The target is a response regulatory domain-containing protein from Siphonobacter.

Target sequence: MKRKDKQVVLIVEDNKEYQSLLALGHEKSRISCDYIFADSAENALLYLHDESPNLILLDYELPGINGLQLLDQLKKSESWKGIPVLMFSMHGTDKLVDRAYARGVQGFMDKPDDYASAIELWQDLPTFWRSNDVIREWD

Starting nanobody, numbered sequentially along the chain: QVQLVESGGGLVQAEGSLRLSCLVSGDVLFIFSMGWYRQAPGKQREFVARISRSGRTNYADSVRGRFTISKDNSKKTLYLQMGSLQPEDTAVYYCRLLSFKIYWGQGTQVTVSS

The predicted pose of the binder on its target:
């Protein structure tokens, strides 16, 4: 086996400063994956009609359709429900976390707010696309 | 299998202190956050404190300034240092781990006498 297709991460985030932080973190993390930003839930859905990412990073605080509403649409769709979703938020209350898990999110985290935490997020991501519904991938 | 085991509970006089521990055992590949919750008799389980993966802490208003949450990743242990304890802090305290799903410990009893 020479090499596998690159993993693709769809990042749903409207804030340009956070997009820049995540992009810089990716660069410094040296993680071998591609990523695409969608700046709204609506644009994320347009992307998903044409492409199939390996992971979705989903901001709760989105204008218009918020992250929980998008998560609900994703998990009701036969075409998209299998794509793992990690949600992040600046203010993840216990009620928001409970609602996200009830709707099938794979994980919930605080949004990175500095360089180091953005790098750590990227360095941790391979764990999540090796971690699917089949638990035998834990070695 | 993942298990959370709380310890450190007991009977303590008002204004006293206790330190709770929660040992995480099993193969947990990723921890998003850990926290402490409590349930007094006849009441719903309520949030006490939470620590994120990055180390950010959050506290319920009723315990801010009196309780301190911390973790030791090398020992896979979450702590709750409880000071200035009052009778209303009497409850079963539960450890929660947020990963691919939500894990709960069995709880440890804290009883504060006046």
């Amino acid at each position: 086996m020479k090499r596998k297709d690159k993993q693709v991460v769809l990042i749903v985030e409207d804030n340009k400063e956070y997009q820049s932080l995540l992009a810089l973190g990716h660069e410094k993390s040296r993680i071998s994956c591609d990523y695409i930003f969608a700046d709204s839930a609506e644009n994320a859905l347009l992307y998903l009609h044409d492409e199939s990412p390996n992971l979705i990073l989903l901001d709760y605080e989105l204008p218009g359709i918020n992250g929980l509403q998008l998560l609900d649409q994703l998990k009701k769709s036969e075409s998209w429900k299998g794509i793992p979703v990690l949600m992040f938020s600046m203010h993840g209350t216990d009620k928001l976390v409970d609602r996200a898990y009830a709707r099938g999110v794979q994980g919930f985290m605080d949004k990175p707010d500095d360089y180091a935490s953005a790098i750590e997020l990227w360095q941790d991501l391979p764990t999540f696309w090796r971690s699917n519904d089949v638990i035998r991938e834990w070695d | 299998q993942v298990q959370l085991v709380e310890s450190g509970g007991g009977l303590v006089q008002a204004e006293g202190s206790l330190r709770l521990s929660c040992l995480v055992s099993g193969d947990v590949l990723f921890i998003f956050s850990m926290g402490w919750y409590r349930q007094a008799p006849g009441k719903q389980r309520e949030f006490v404190a939470r620590i994120s993966r990055s180390g950010r802490t959050n506290y319920a208003d009723s315990v801010r300034g009196r309780f301190t949450i911390s973790k030791d990743n090398s020992k896979k242990t979450l702590y709750l240092q409880m000071g200035s304890l009052q009778p209303e802090d009497t409850a079963v305290y539960y450890c929660r781990l947020l990963s691919f799903k939500i894990y709960w410990g069995q709880g440890t009893q804290v009883t504060v006498s006046s």

All structures and binding outcomes here come from computation, not from measurement.

What does F to R at position 30 of the nanobody do? F30, in CDR1, rests against the target's D124 and F128.

Result: Computed binding goes down, and the starting design remains the incumbent. The variant has no reliable pose, so it is unclear whether the arginine reaches D124. Losing the ring beside F128 may be costly in this design.

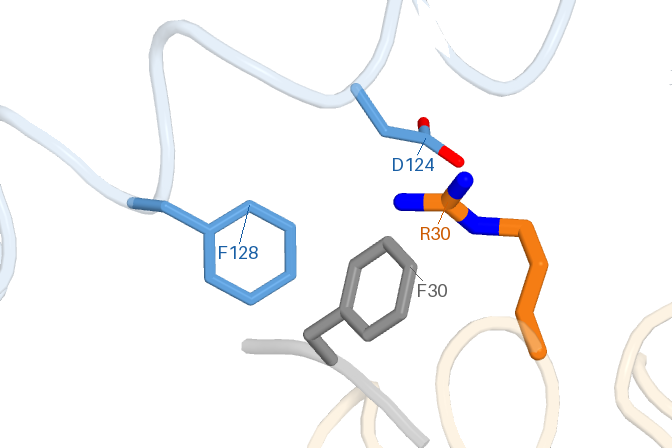
F to R at position 30, overlaid on the earlier pose near D124 and F128, with the old side chain gray, the new one orange and target residues blue. Only one of the repeated predictions is pictured each time, with dashes for its possible hydrogen bonds; some don't hold up in repeat predictions, and the text doesn't count them.

How does S to F at position 99 fare? The backbone of this CDR3 serine makes a hydrogen bond to the target's Y101.

Result: The mutation is predicted to be deleterious and is dropped. The complex cannot be placed with confidence, but a bulky ring plausibly crowds a spot where the backbone must come close to the target.

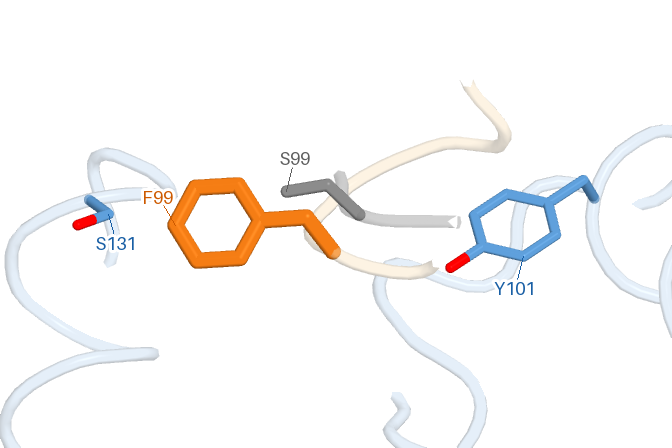
S to F at position 99, with the target's Y101 and S131.

What about F to K at position 32? This CDR1 ring lies on a largely nonpolar patch formed by the target's L86, G107, F108, M109 and F128.

Result: The modelled interaction gets much weaker, so F32 stays. No trustworthy pose emerges. Lysine would probably cover the patch poorly while burying a charge with no partner.

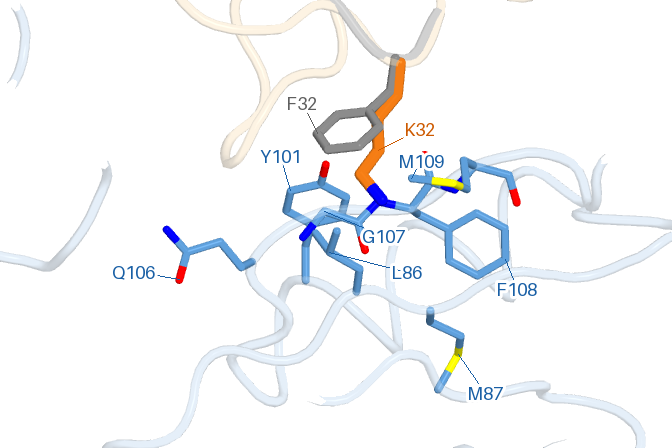
F to K at position 32, overlaid on the earlier pose near target residues including L86, F108 and M109.

What happens with L to E at position 98? The CDR3 leucine sits against V97 and Y101 on a target helix.

Result: Computed binding goes up sharply, and this variant becomes the incumbent. The glutamate itself only grazes V97 and Y101. Elsewhere, the binder's L29 meets the target's S131, including through a backbone hydrogen bond, and its R53 settles against D124, while its Y37 and R96 lose their bonds to D94. The binder may be seating itself differently, but these contacts do not explain so large a gain.

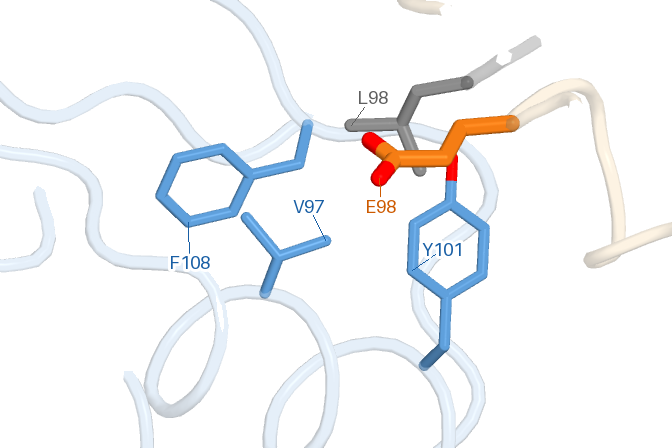
L to E at position 98, with the target's V97, Y101 and F108.

Does S to T at position 52 make a difference? In the incumbent, this CDR2 serine just brushes the target's D110.

Result: The mutation is predicted to be neutral and is not kept. T52 leans on D110 and hydrogen bonds to it, and the binder's S54 bonds to it too. Hydroxyls suit a carboxylate, but losses elsewhere, including the hydrogen bond from the binder's L29 to the target's S131, may offset them.

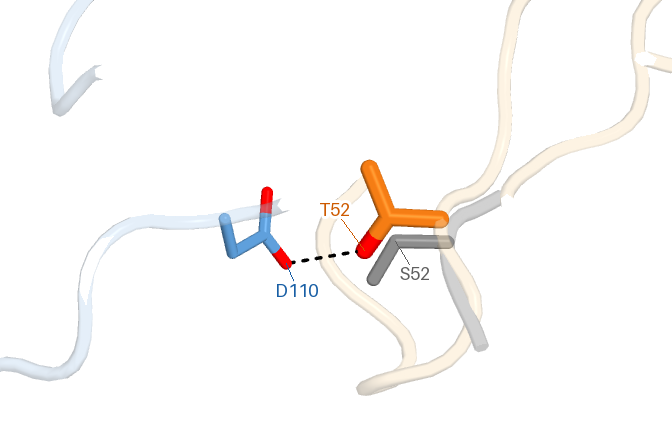
S to T at position 52, with the target's D110.

How does the design respond to I to N at position 102? The CDR3 isoleucine lies against the target's Y101.

Result: Computed binding drops steeply, and the incumbent stands. With no dependable pose, the reason is a guess: a small polar amide is likely a poor substitute for hydrocarbon against a tyrosine ring.

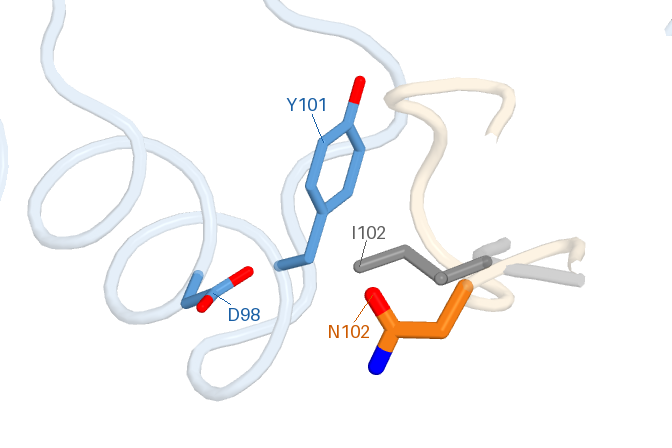
I to N at position 102, with the target's D98 and Y101.

What comes of F to W at position 32? In the incumbent, F32 touches the target's L86, Q106, G107 and F128.

Result: The modelled interaction gets weaker, and phenylalanine is retained. Tryptophan still meets L86, G107 and F128, reaches M109 and hydrogen bonds to the backbone of Q106. The contacts show no obvious fault, though the larger ring may fit the patch less comfortably.

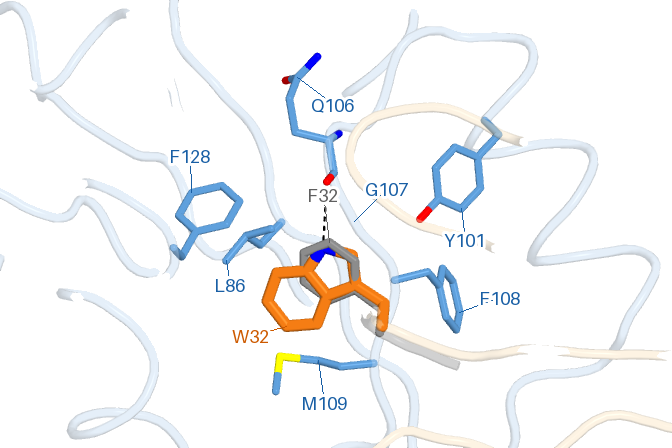
F to W at position 32, among target residues including L86, Q106, M109 and F128.

What is the effect of S to K at position 52? The serine, as before, makes only glancing contact with the target's D110.

Result: Computed binding is essentially unchanged, so S52 remains. The lysine forms a salt bridge with D110, and the binder's Y37 and R50 pick up bonds to the target's D94. Such pairs may earn little because the groups must give up water to form them.

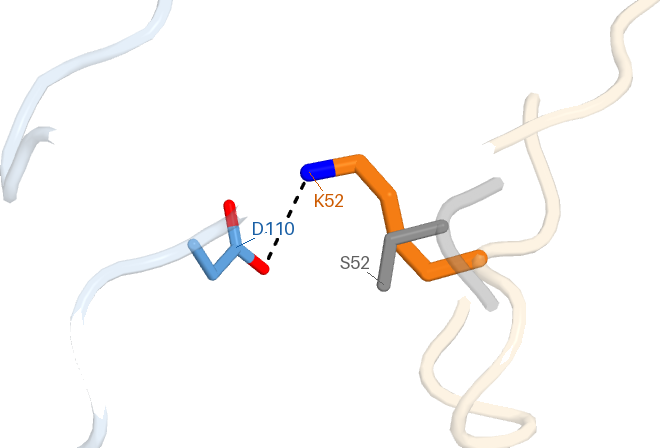
S to K at position 52, with the target's D110.

Does Y to R at position 103 matter? This CDR3 tyrosine has no consistent contact with the target.

Result: The modelled interaction holds level, and the incumbent is unchanged. Arginine finds no steady partner either, although some contacts are exchanged elsewhere. The position probably tolerates the swap because it lies outside the working interface.

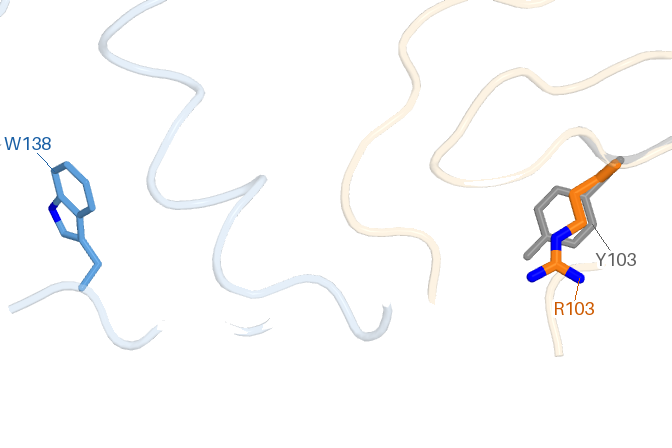
Y to R at position 103, with the target's W138.

What does E to V at position 98 do? The incumbent's glutamate is in light contact with the target's V97 and Y101.

Result: This mutation is predicted to be strongly deleterious, and E98 stays. Valine nestles against Y101, while the binder's L29 loses its hold on S131 and V134 and its F100 leaves Q106. Both leucine and valine trail glutamate by a wide margin, which suggests that nonpolar contact is not what this position needs. The contacts leave glutamate's advantage unexplained.

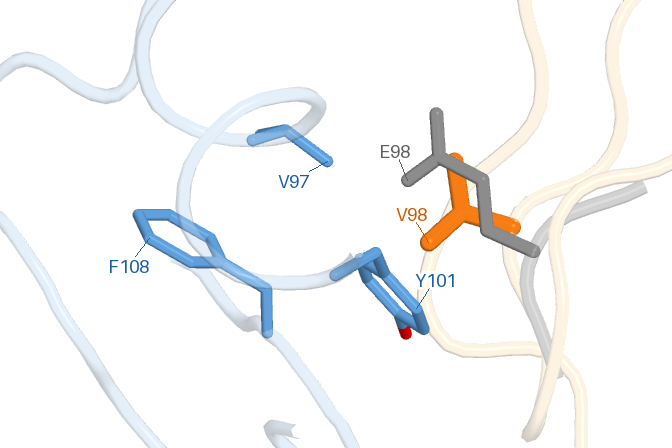
E to V at position 98, with the target's V97, Y101 and F108.

How does R to T at position 56 play out? This CDR2 arginine forms a salt bridge with the target's D113.

Result: Computed binding stays about where it was, and the mutation is set aside. T56 hydrogen bonds to the target's D110 instead, as does the binder's S54. The D113 bridge appears to be replaceable, perhaps because this acidic stretch offers alternative partners.

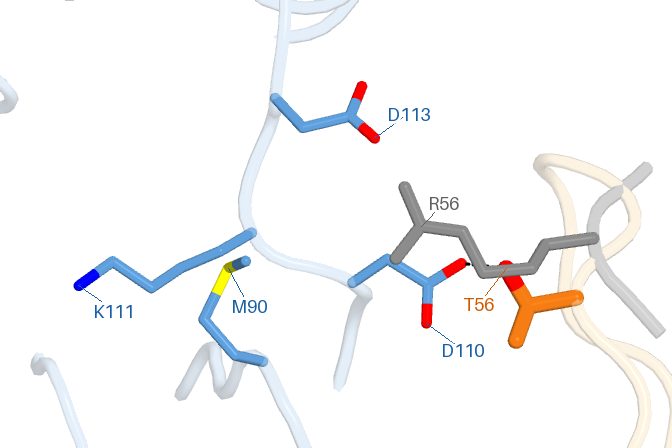
R to T at position 56, with the target's M90, D110, K111 and D113.

What about S to G at position 33? The serine follows F32 in CDR1 and makes no lasting contact with the target.

Result: The modelled interaction gets stronger, making this variant, which also carries E98, the incumbent. Glycine has no steady contact either. However, the binder's F32 gains the target's F108, its Y37 hydrogen bonds to D98 and its S54 to D110, while L29 leaves S131 and R53 no longer lies against D124. The effect is presumably indirect, with extra room or backbone freedom letting the neighbouring ring settle.

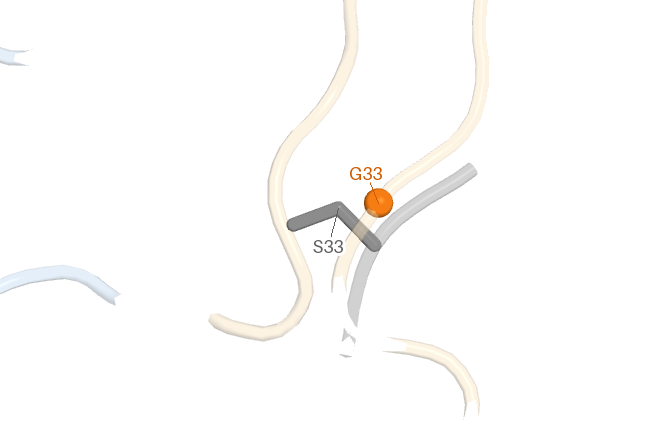
S to G at position 33, with no target residue close enough to be drawn.

What does F to R at position 30 do in this new background? F30 still rests against the target's D124 and F128.

Result: This time the mutation is predicted to be neutral, and it is not adopted. R30 forms a salt bridge with D124 and the pose shifts. The binder's F32 loses L86, G107 and F108, while its R53 reaches M109, its N58 bonds to D94 and its E98 backbone bonds to Y101. These gains may make up for the lost ring in a way the starting design could not manage.

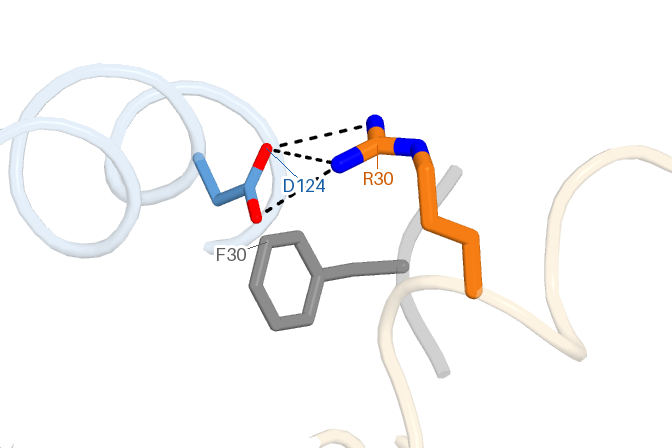
F to R at position 30 beside the target's D124, with the old binder overlaid on the new pose.

How does F to S at position 32 fare? The incumbent's ring covers the target's L86, G107, F108, M109 and F128.

Result: Computed binding goes down, so F32 is kept. Serine touches Y101 and F108, with hydrogen bonds to Y101 and the F108 backbone, but leaves the rest of the patch. With lysine and tryptophan also falling short, phenylalanine seems to offer the best match of size and nonpolar character among those tried.

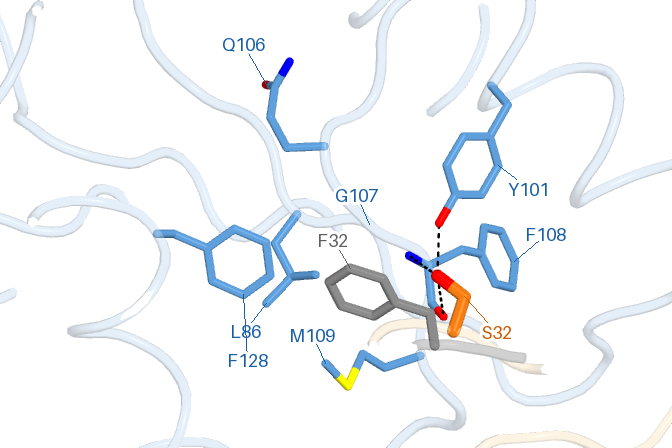
F to S at position 32, among target residues including L86, Y101, F108 and F128.

What happens with F to L at position 30? The ring being replaced contacts the target's D124 and F128.

Result: The modelled interaction weakens, and the incumbent holds. Leucine makes no stable contact. Instead, the binder's L29 moves against T127 and F128, and its I31 against D124. Leucine seems to lack both the ring's reach and the charge that can give arginine another way to engage.

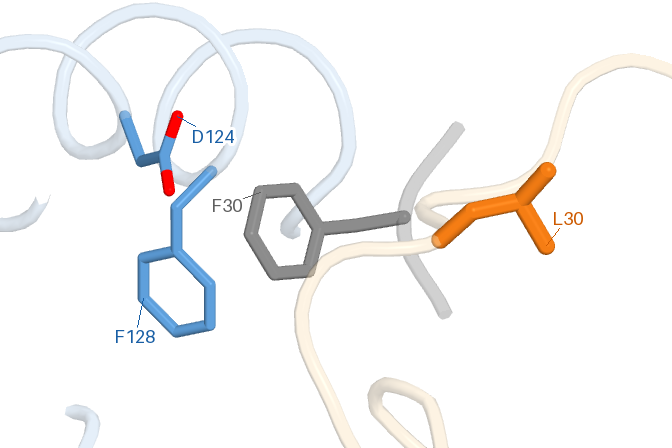
F to L at position 30, with the target's D124 and F128.

What comes of S to G at position 99? The serine's link to the target is still its backbone hydrogen bond to Y101.

Result: There is no real change in computed binding, and S99 stays. Glycine keeps that bond. The binder's F100 adds contacts with the target's S131 and I135, while its Y37 lets go of D98. Given the earlier phenylalanine result, this position probably just needs a small residue.

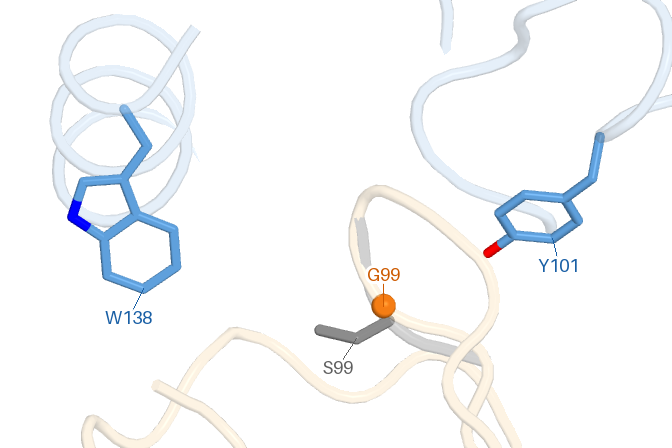
S to G at position 99, with the target's Y101 and W138.

How does S to T at position 52 behave alongside G33? Here the serine already hydrogen bonds to the target's D110.

Result: Once again the mutation is predicted to be neutral and is left out. Threonine preserves the bond and fits against D110, while the binder's Y37 loses its bond to the target's D98. The extra methyl group seems to add little.

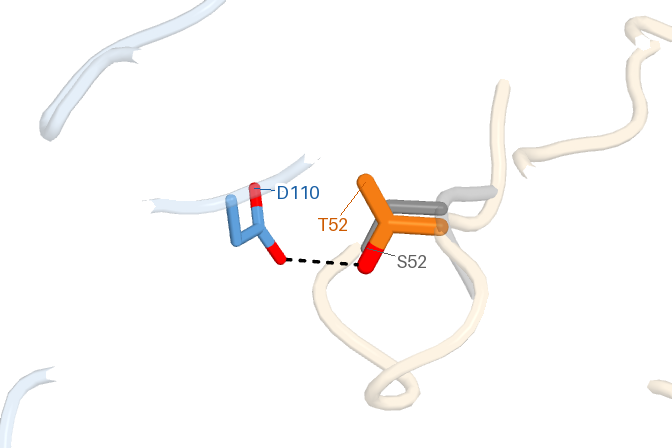
S to T at position 52 in the G33 background, with the target's D110.

What is the effect of L to V at position 29? This CDR1 leucine leans on the target's W138.

Result: The modelled interaction is about as strong as before, so L29 remains. Valine touches the target's S131 instead, and the binder's Y37 and F100 lose D98 and Q106, respectively. Position 29 changes partners readily across these variants, suggesting a loose contact at the rim.

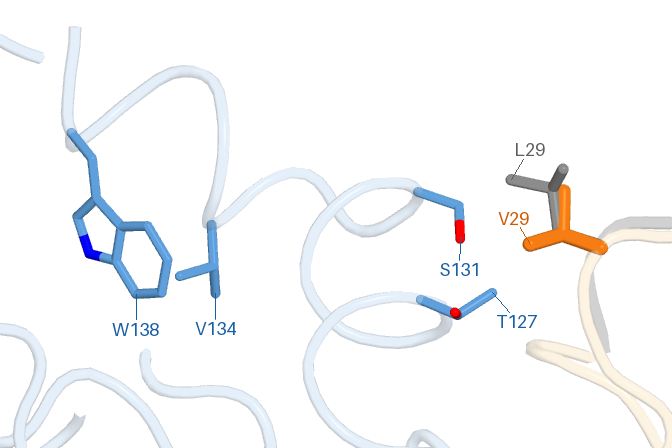
L to V at position 29, with the target's T127, S131, V134 and W138.

The best design overall carries two mutations, L to E at position 98 and S to G at position 33. Its computed binding is far stronger than that of the start, and its interface is predicted with confidence.

Final sequence: QVQLVESGGGLVQAEGSLRLSCLVSGDVLFIFGMGWYRQAPGKQREFVARISRSGRTNYADSVRGRFTISKDNSKKTLYLQMGSLQPEDTAVYYCRLESFKIYWGQGTQVTVSS

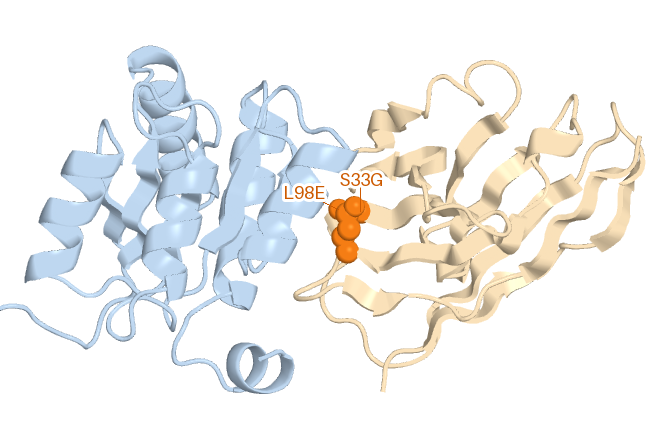
The final complex, with the target pale blue, the binder pale orange and the mutated positions marked by orange spheres.

So what does this target want? The predictions favor phenylalanine at binder position 32, covering the strand residues L86 and G107 to M109 along with the helical F128. The binder's F30 and F100 also meet F128, though F100 is never varied. Around the target's Y101, they favor nonpolar I102, a small residue at 99 whose backbone can hydrogen bond, and glutamate at 98, which touches V97 and Y101 in the final model. Glycine is preferred to serine at 33, apparently for indirect reasons.

The polar contacts look more forgiving. The binder's S52, S54 and R56 engage the target's D110, and its Y37 and R96 engage D98, but the alternatives tried at 52 and 56 leave computed binding level, as do those at 29 and 103.

The predictions argue against lysine, serine or tryptophan at 32, leucine or valine at 98, a bulky ring at 99 and asparagine at 102. At 30, leucine is disfavored and arginine at best breaks even. Throughout, a new hydrogen bond or salt bridge is not by itself a sign of stronger predicted binding.